# Designing a nanobody against a MerR family regulator

The target, a MerR family transcriptional regulator from Alphaproteobacteria: MRIGELARETGISISRIRFYEARELLPQAPRTANGYRSYGAEAANALRFVDRAQRLGFSLAEIKGAIPAPNGSTPSLSAIVAALRQKDEEIDRLIQDATAKKQAIAALLEELRCAT

The starting nanobody, numbered sequentially along its chain: QVQLVESGGGPVEAGGSLRLSCAASGRTSSIFAMAWFRQAPGKEREFLSVLLNNPWWQSIADSVKGRFTMSRDPAKITVYLQMNGLKPEDTAVYYCAAARKYDGSDLVEPSDYDDWGQGTQVTVSS

Folding the sequences together gives this model.
Amino acid sequence: MRIGELARETGISISRIRFYEARELLPQAPRTANGYRSYGAEAANALRFVDRAQRLGFSLAEIKGAIPAPNGSTPSLSAIVAALRQKDEEIDRLIQDATAKKQAIAALLEELRCAT
Amino acid sequence: QVQLVESGGGPVEAGGSLRLSCAASGRTSSIFAMAWFRQAPGKEREFLSVLLNNPWWQSIADSVKGRFTMSRDPAKITVYLQMNGLKPEDTAVYYCAAARKYDGSDLVEPSDYDDWGQGTQVTVSS
Repeated sequence: MRIGELARETGISISRIRFYEARELLPQAPRTANGYRSYGAEAANALRFVDRAQRLGFSLAEIKGAIPAPNGSTPSLSAIVAALRQKDEEIDRLIQDATAKKQAIAALLEELRCAT
Repeated sequence: QVQLVESGGGPVEAGGSLRLSCAASGRTSSIFAMAWFRQAPGKEREFLSVLLNNPWWQSIADSVKGRFTMSRDPAKITVYLQMNGLKPEDTAVYYCAAARKYDGSDLVEPSDYDDWGQGTQVTVSS
């Protein structure tokens, strides 16, 4: 399929698809005799995986380490679930830190109010 | 209740290709994952490929990687198994299976699946 059809099928913009290609996060897409890149089902599946992981806050390095080499296997579902749980814990810590900062700011604003 | 119906099996010459289909009906909105298995005579069911209903993750068995590709209709009630470069050792009954919930498994064992099709015979002649 062409890049426009891949974008329609996955719901991922052409510019994002090209961004992931430039970073070697997708399987190689061979060119046809007419010069178009031909994407297969593996490209669509890899694209969905990469885009989902990036939107959840995984770094490109983390995602690149999870993409199978041409002769490698896909990470197990349990390994992916473990990585998601670890990311969830990281987000919990970020929420706690942000809450603490909001409380510290509120306390300083109250000190300024009372100093009047 | 999910009903699964495989089709597209039959005889094929070695080196040939087949595309299997599995149509799901019933409570298809409850499907978490769909998979292909095969069973050769006298053997246990062998995992081939799995796709989540939201297809952000897929796995395929090493024994068929590069030859077999699992895909799905965007309408989400039909999955396909494209089989290329078929060999006599691929002769088996091919089964479609569905899991209705994630239970912590890797979805590679027959016991991970709740609903099964009747199977479609693939026979590869030399």

The structures and binding effects described here, however plausible, are computed predictions and have not been measured.

## Phe32Leu + Val108Thr

As for Phe32Leu + Val108Thr, the binder is predicted to bind about as well as the starting design, which remains the template. Position 32 lies in CDR1 and position 108 in CDR3. Neither makes steady contact with the target before or after mutation, which probably explains the indifference.

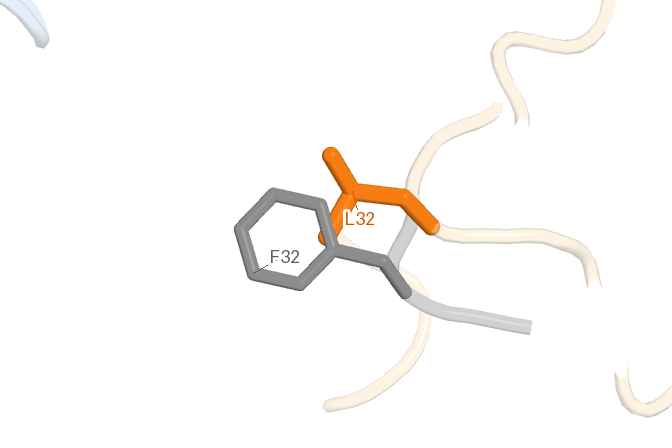
Phe32Leu, with no target residue near enough to draw; close-ups show the old side chain in gray, the new in orange and target residues in blue. Throughout, dashed lines are the polar contacts of just the one model drawn; the text goes by what most predictions agree on, which may be fewer bonds.

## Phe32Leu + Pro55Phe

The model suggests that Phe32Leu + Pro55Phe leaves affinity far higher than before, and this variant becomes the template. Leu32 again makes no steady contact, so the likely cause is in CDR2. There Pro55 only grazes target Arg48, whereas Phe55 packs against target Phe49, Arg52, Ala53, Leu56, Ile80 and Leu84. A large aromatic ring suits this mostly hydrophobic patch because it can bury surface that proline cannot reach.

Its neighbors adjust. Binder Trp56 trades target Arg52 and Ile80 for Arg48, binder Trp57 gains target Phe49, and binder Leu52 gains target Leu77.

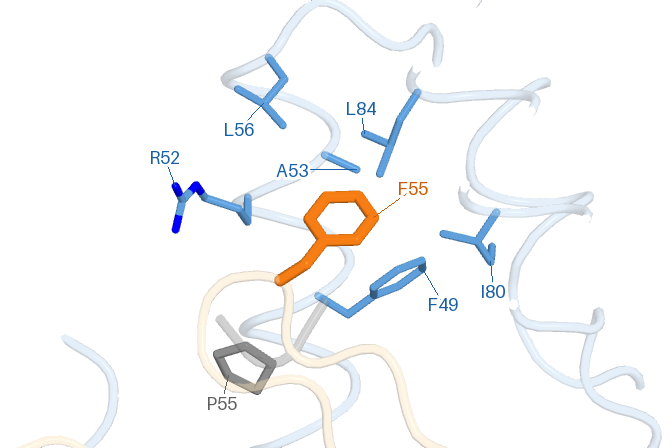
Pro55Phe with target Phe49, Arg52, Ala53, Leu56, Ile80 and Leu84, the old binder laid onto the new pose.

## Gln58Tyr + Asp103Ser

In silico, the Gln58Tyr + Asp103Ser variant's affinity falls far below the template's, and neither mutation is kept. In CDR2, Gln58 packs on target Asn45 and hydrogen-bonds to it, while Tyr58 rests on target Pro68 instead. Position 103 in CDR3 has no steady contact in either form. Binder Phe55 also loses target Phe49 and Arg52, and binder Leu52 loses target Leu77. This loosened packing may explain the drop, but either mutation could cause it.

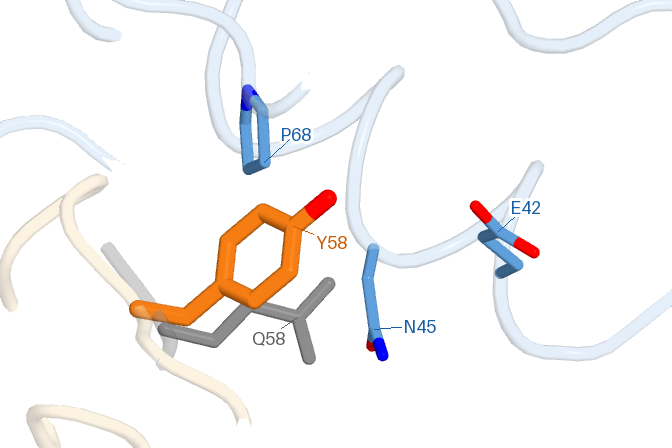
Gln58Tyr with target Glu42, Asn45 and Pro68.

## Leu107Ser

The complex between the target and the Leu107Ser variant is predicted to be tighter than the template's, so Ser107 is carried forward. In CDR3, Leu107 packs on target Leu77, which the small, polar serine only brushes.

Elsewhere, binder Trp57 gains packing and a backbone hydrogen bond at target Ala66, giving up its bond to the backbone of target Pro75. Binder Trp56 gains packing on target Asn45, which loses hydrogen bonds to binder Gln58 and the Met70 backbone. Removing bulk may let CDR2 settle more favorably, so a hydrophobic contact is not always worth keeping.

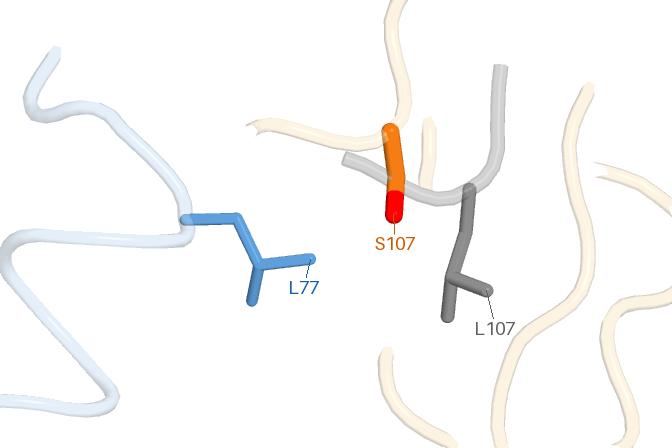
Leu107Ser with target Leu77.

## Leu52Ile

The Leu52Ile variant is assessed next, and its modelled binding is weaker than that of the template, which is retained. Both side chains pack on target Leu77 from CDR2, and the only contact lost is between framework Lys65 and target Pro70. The contacts explain little here. Isoleucine branches closer to the backbone and may fit the loop less comfortably.

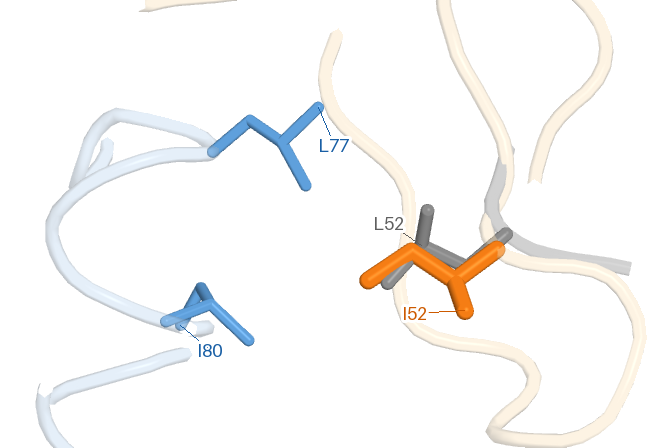
Leu52Ile with target Leu77 and Ile80.

## Phe55Pro + Ser105Asp

The Phe55Pro + Ser105Asp variant, set against the template, is a far weaker binder in the model and is discarded. It has no reliable docked structure, so its contacts are unknown. Restoring proline removes the ring that covers the target's patch around Phe49, Leu56 and Ile80, a likely cost. Aspartate may add to it by placing a charge in CDR3 where Ser105 lightly touches target Leu77 and Ser78.

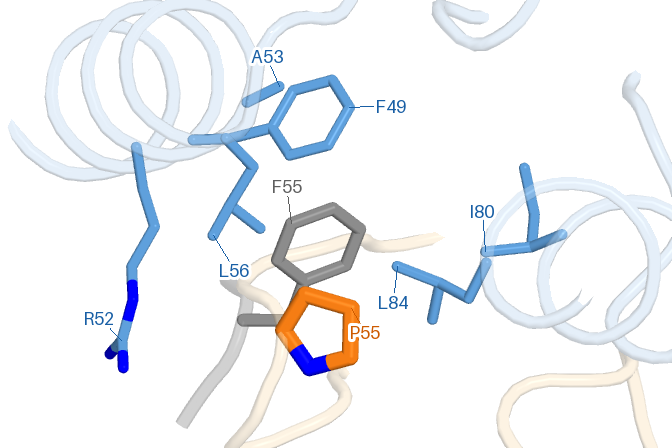
Phe55Pro laid onto the earlier design's pose, with target Phe49, Arg52, Ala53, Leu56, Ile80 and Leu84.

## Gln58Pro + Ser105His

As for Gln58Pro + Ser105His, predicted binding ends up far worse, and the template stands. The model cannot place this variant with confidence. In the template, Gln58 only skims target Asn45 and Pro68, and Ser105 skims target Leu77 and Ser78, so little direct contact is at stake. Proline might distort the backbone beside binder Trp57, or histidine might crowd the interface.

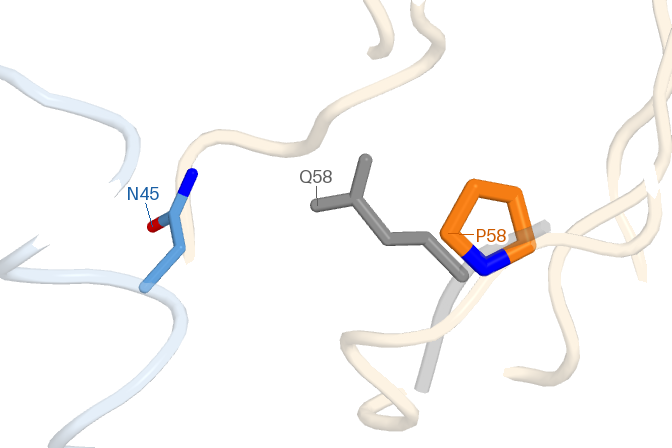
Gln58Pro with target Asn45.

## Leu51Thr + Asp106Glu

The model suggests that Leu51Thr + Asp106Glu leaves affinity far lower than before, with no dependable pose, and the pair is dropped. Leu51 in CDR2 has only slight contact with target Asn45. Asp106 in CDR3 hydrogen-bonds to both the side chain and backbone of target Ser78. Glutamate keeps the charge but is a carbon longer, which could spoil that geometry. Threonine may separately disturb the support for CDR2.

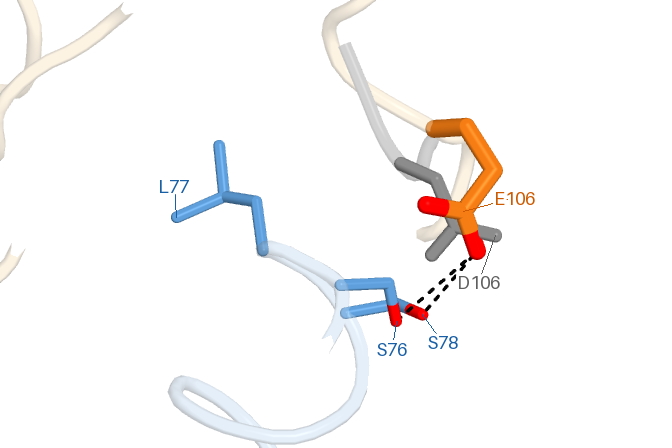
Asp106Glu with target Ser76, Leu77 and Ser78.

## Phe55Leu + Trp56Tyr

In silico, the Phe55Leu + Trp56Tyr variant's affinity declines sharply, so the template is unchanged. Of the patch that Phe55 covers, Leu55 retains only target Phe49. Tyr56 keeps tryptophan's packing on target Arg48 and Phe49 but exchanges Asn45 for Arg52.

Binder Asp106 gains a hydrogen bond to the backbone of target Leu77, while binder Trp57, Lys65 and Ser71 lose packing on target Ala66, Pro70 and Ala41, respectively. Both mutations shrink side chains, and the poorer coverage at position 55 suggests that hydrophobicity without sufficient reach is inadequate.

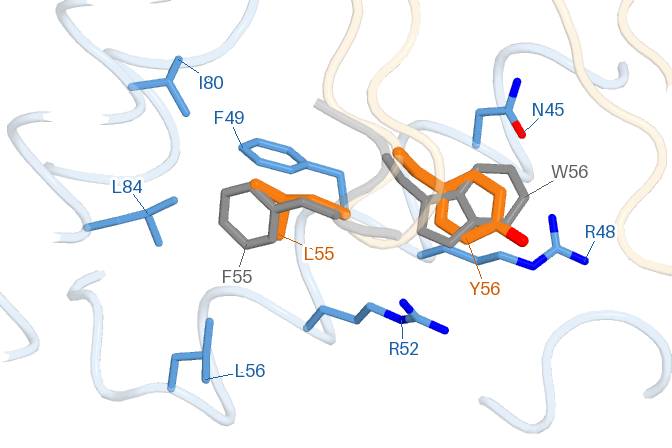
Phe55Leu + Trp56Tyr with target Asn45, Arg48, Phe49, Arg52, Leu56, Ile80 and Leu84.

## Tyr102Trp + Ser105Pro

The complex with the Tyr102Trp + Ser105Pro variant is predicted to be far looser than the template's, and both CDR3 mutations are set aside. No trustworthy binding arrangement emerges. Tyr102 ordinarily packs on target Leu77 and Val81, where tryptophan would need more room. Proline restricts the backbone immediately before binder Asp106 and could misalign its hydrogen bonds. This variant alone cannot separate those explanations.

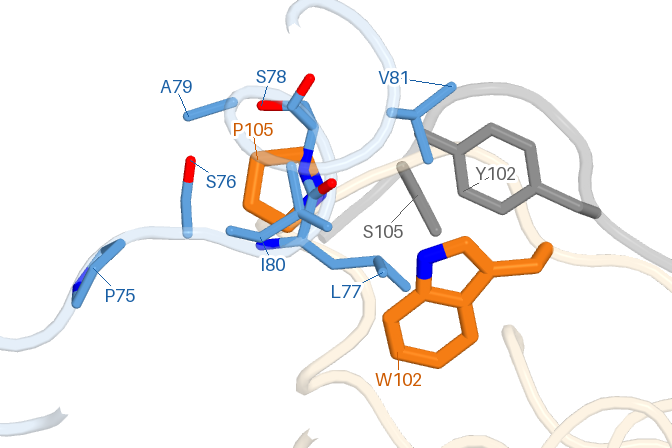
Tyr102Trp + Ser105Pro laid onto the earlier design's pose, with target residues Pro75 through Val81.

## Gln58Tyr + Ser59Gly

Here the Gln58Tyr + Ser59Gly variant is assessed, and its computed binding is stronger, making it the new template. Tyr58 replaces glutamine's glancing contacts with packing on target Pro68, a natural partner for an aromatic face. Ser59 lightly touches target Thr74 and Pro75, and Gly59 only Thr74. In the framework, Ile60 gains packing on target Pro68, while Thr69 loses target Glu42.

Tyr58 also reaches Pro68 in the much weaker Gln58Tyr + Asp103Ser variant, so that contact does not guarantee a gain. Glycine's flexibility may help accommodate the ring, but the two variants also differ at positions 103 and 107.

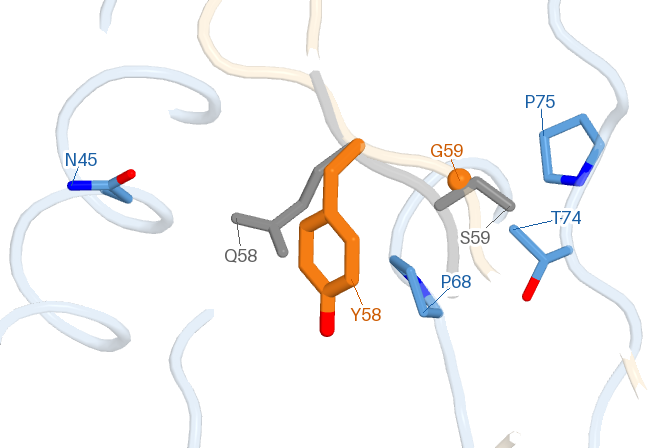
Gln58Tyr + Ser59Gly with target Asn45, Pro68, Thr74 and Pro75.

## Tyr102Trp

The Tyr102Trp variant, set against the template, is a roughly equivalent binder in the model, and Tyr102 stays. Tryptophan keeps the packing on target Val81 but loses Leu77, so the larger ring offers no evident advantage. Its tolerance here points to proline as the likelier problem in Tyr102Trp + Ser105Pro, although the template has changed since then.

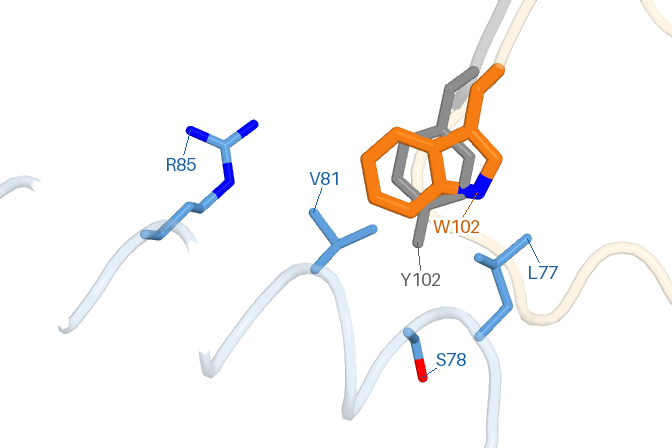
Tyr102Trp with target Leu77, Ser78, Val81 and Arg85.

## Phe55Val + Tyr102Thr

As for Phe55Val + Tyr102Thr, the binder is expected to bind far worse and is not taken forward. Its position on the target is uncertain. Both mutations replace aromatic rings with short, branched side chains. Valine probably cannot span the target's patch from Phe49 to Leu84, and threonine would offer less cover for target Leu77 and Val81. Their separate costs are unknown.

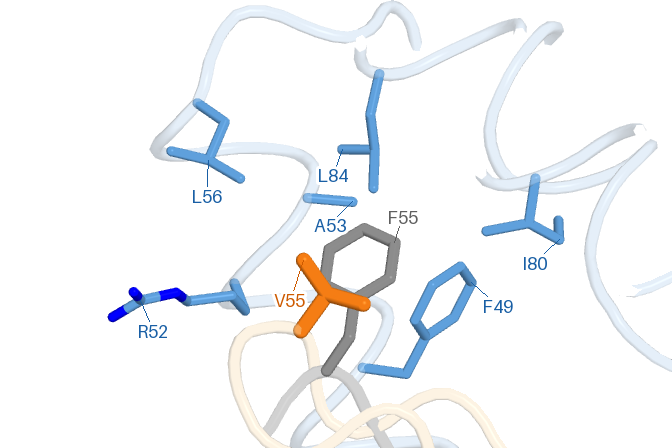
Phe55Val with target Phe49, Arg52, Ala53, Leu56, Ile80 and Leu84.

## Trp57Val + Asp106Leu

The model suggests that Trp57Val + Asp106Leu leaves affinity far below the template's, without a credible pose, and neither mutation is adopted. Trp57 packs on target Phe49, Ala66, Ser76, Leu77 and Ile80 and hydrogen-bonds to the Ala66 backbone. Valine has neither its breadth nor its ring NH. In this template, Asp106 hydrogen-bonds to target Ser76 as well as Ser78, which a leucine side chain cannot do. Either loss could be severe.

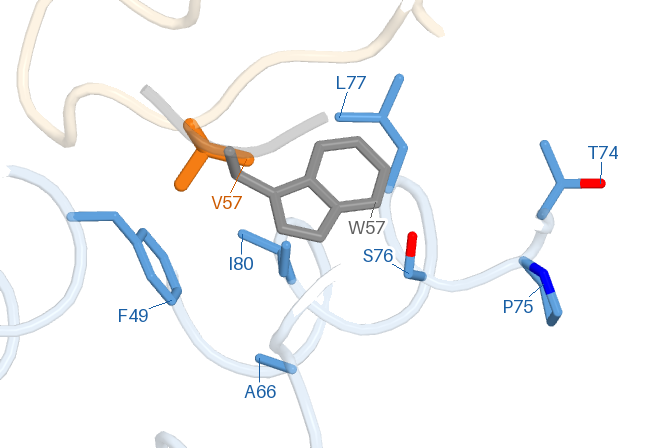
Trp57Val with target Phe49, Ala66, Thr74, Pro75, Ser76, Leu77 and Ile80.

## Asn54His + Ser105Ile

In silico, the Asn54His + Ser105Ile variant's affinity declines, and the template is kept. Position 54 in CDR2 hydrogen-bonds to target Arg52 through its backbone, and histidine preserves that bond. Ile105 grazes target Val81 in place of Leu77 and Ser78.

Binder Val50 gains packing on target Leu77, but binder Tyr102 loses it, and binder Asp106 loses its packing and hydrogen bond with target Ser76. Extra bulk at position 105 may displace these CDR3 neighbors, though a contribution from histidine cannot be excluded.

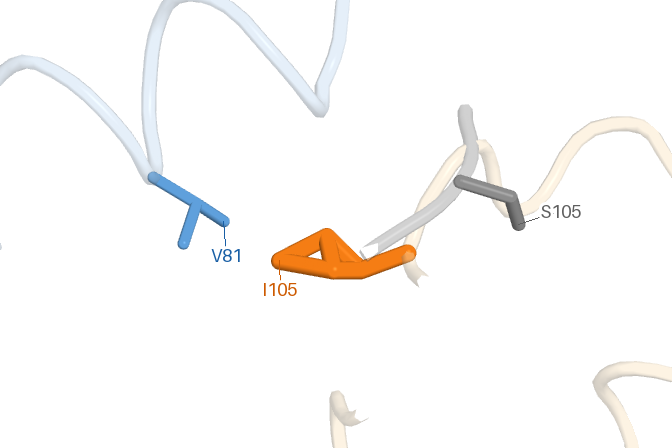
Ser105Ile with target Val81.

## Asn54Val + Ser105Val

The complex with the Asn54Val + Ser105Val variant is predicted to be less tight than the template's, so the pair is rejected. Val54 retains the backbone hydrogen bond to target Arg52, and Val105 only brushes target Ser78. Binder Trp56 gains packing on target Arg52.

The losses lie in the framework: Arg19 gives up its salt bridge to target Glu42, and Ser71 no longer packs on target Ala41 and Glu42. This suggests a small shift of the whole nanobody, which cannot be assigned to either valine.

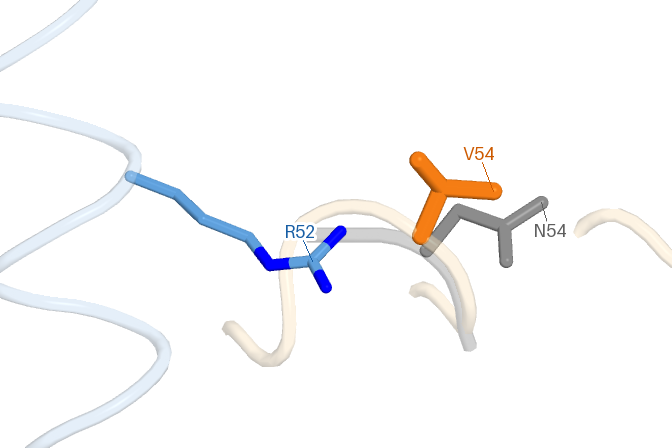
Asn54Val with target Arg52.

## Leu51Arg + Trp56Arg

When the Leu51Arg + Trp56Arg variant is assessed, its modelled binding is far weaker than the template's, and it is discarded. The model finds no convincing way to dock it. Leu51 sits at the edge of contact with target Asn45, while Trp56 packs on target Asn45, Arg48 and Phe49. The mutations remove hydrophobic surface and add positive charge near target Arg48 and Arg52, so lost packing and repulsion are both plausible.

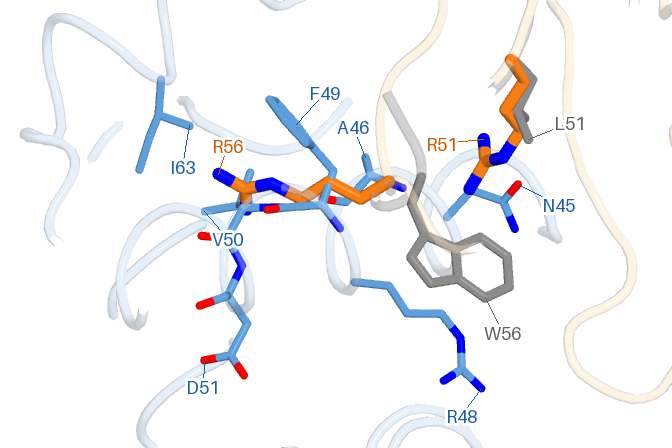
Leu51Arg + Trp56Arg laid onto the earlier design's pose, with target Asn45, Ala46, Arg48, Phe49, Val50, Asp51 and Ile63.

## The final design

The best design carries Phe32Leu + Pro55Phe + Gln58Tyr + Ser59Gly + Leu107Ser. It has a confidently modelled interface and is predicted to bind far better than the starting nanobody.

Its sequence: QVQLVESGGGPVEAGGSLRLSCAASGRTSSILAMAWFRQAPGKEREFLSVLLNNFWWYGIADSVKGRFTMSRDPAKITVYLQMNGLKPEDTAVYYCAAARKYDGSDSVEPSDYDDWGQGTQVTVSS

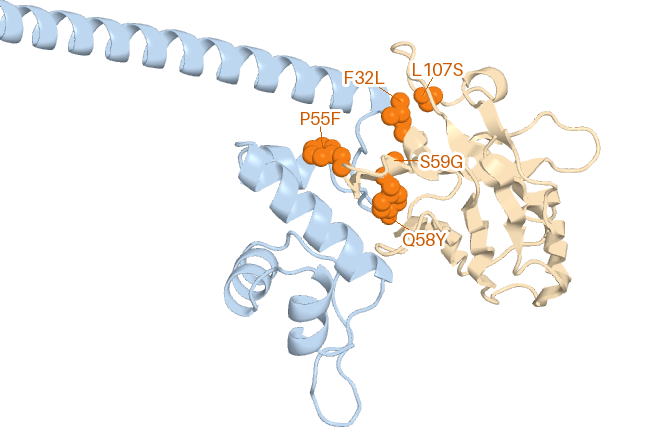
The whole final complex, with the target in pale blue, the binder in pale orange and side chains that differ from the start as orange spheres.

## What this target wants from a binder

Above all, the predictions favor an aromatic CDR2. Binder Phe55 covers the hydrophobic patch around target Phe49, Leu56, Ile80 and Leu84, flanked by Trp56 on target Arg48 and Phe49 and by Trp57 reaching Ala66 and Leu77. Leucine is preferred to isoleucine at binder position 52. Tyr58, favored in combination with Gly59, joins Ile60 on target Pro68.

In CDR3, they favor an aromatic residue at 102 against target Val81, a short hydrogen-bond acceptor such as Asp106 against target Ser76 and Ser78, and small serines at 105 and 107. The framework adds modelled support, including Arg19 paired with target Glu42 and Lys65 on the target loop from Ala69 to Gly72.

The predictions argue against shrinking the CDR2 aromatics, placing positive charge near target Arg48 and Arg52, replacing binder Asp106, enlarging binder Ser105, or putting proline at binder positions 55, 58 or 105. These cautions come from paired mutations, so each is less certain than the outcome of its pair.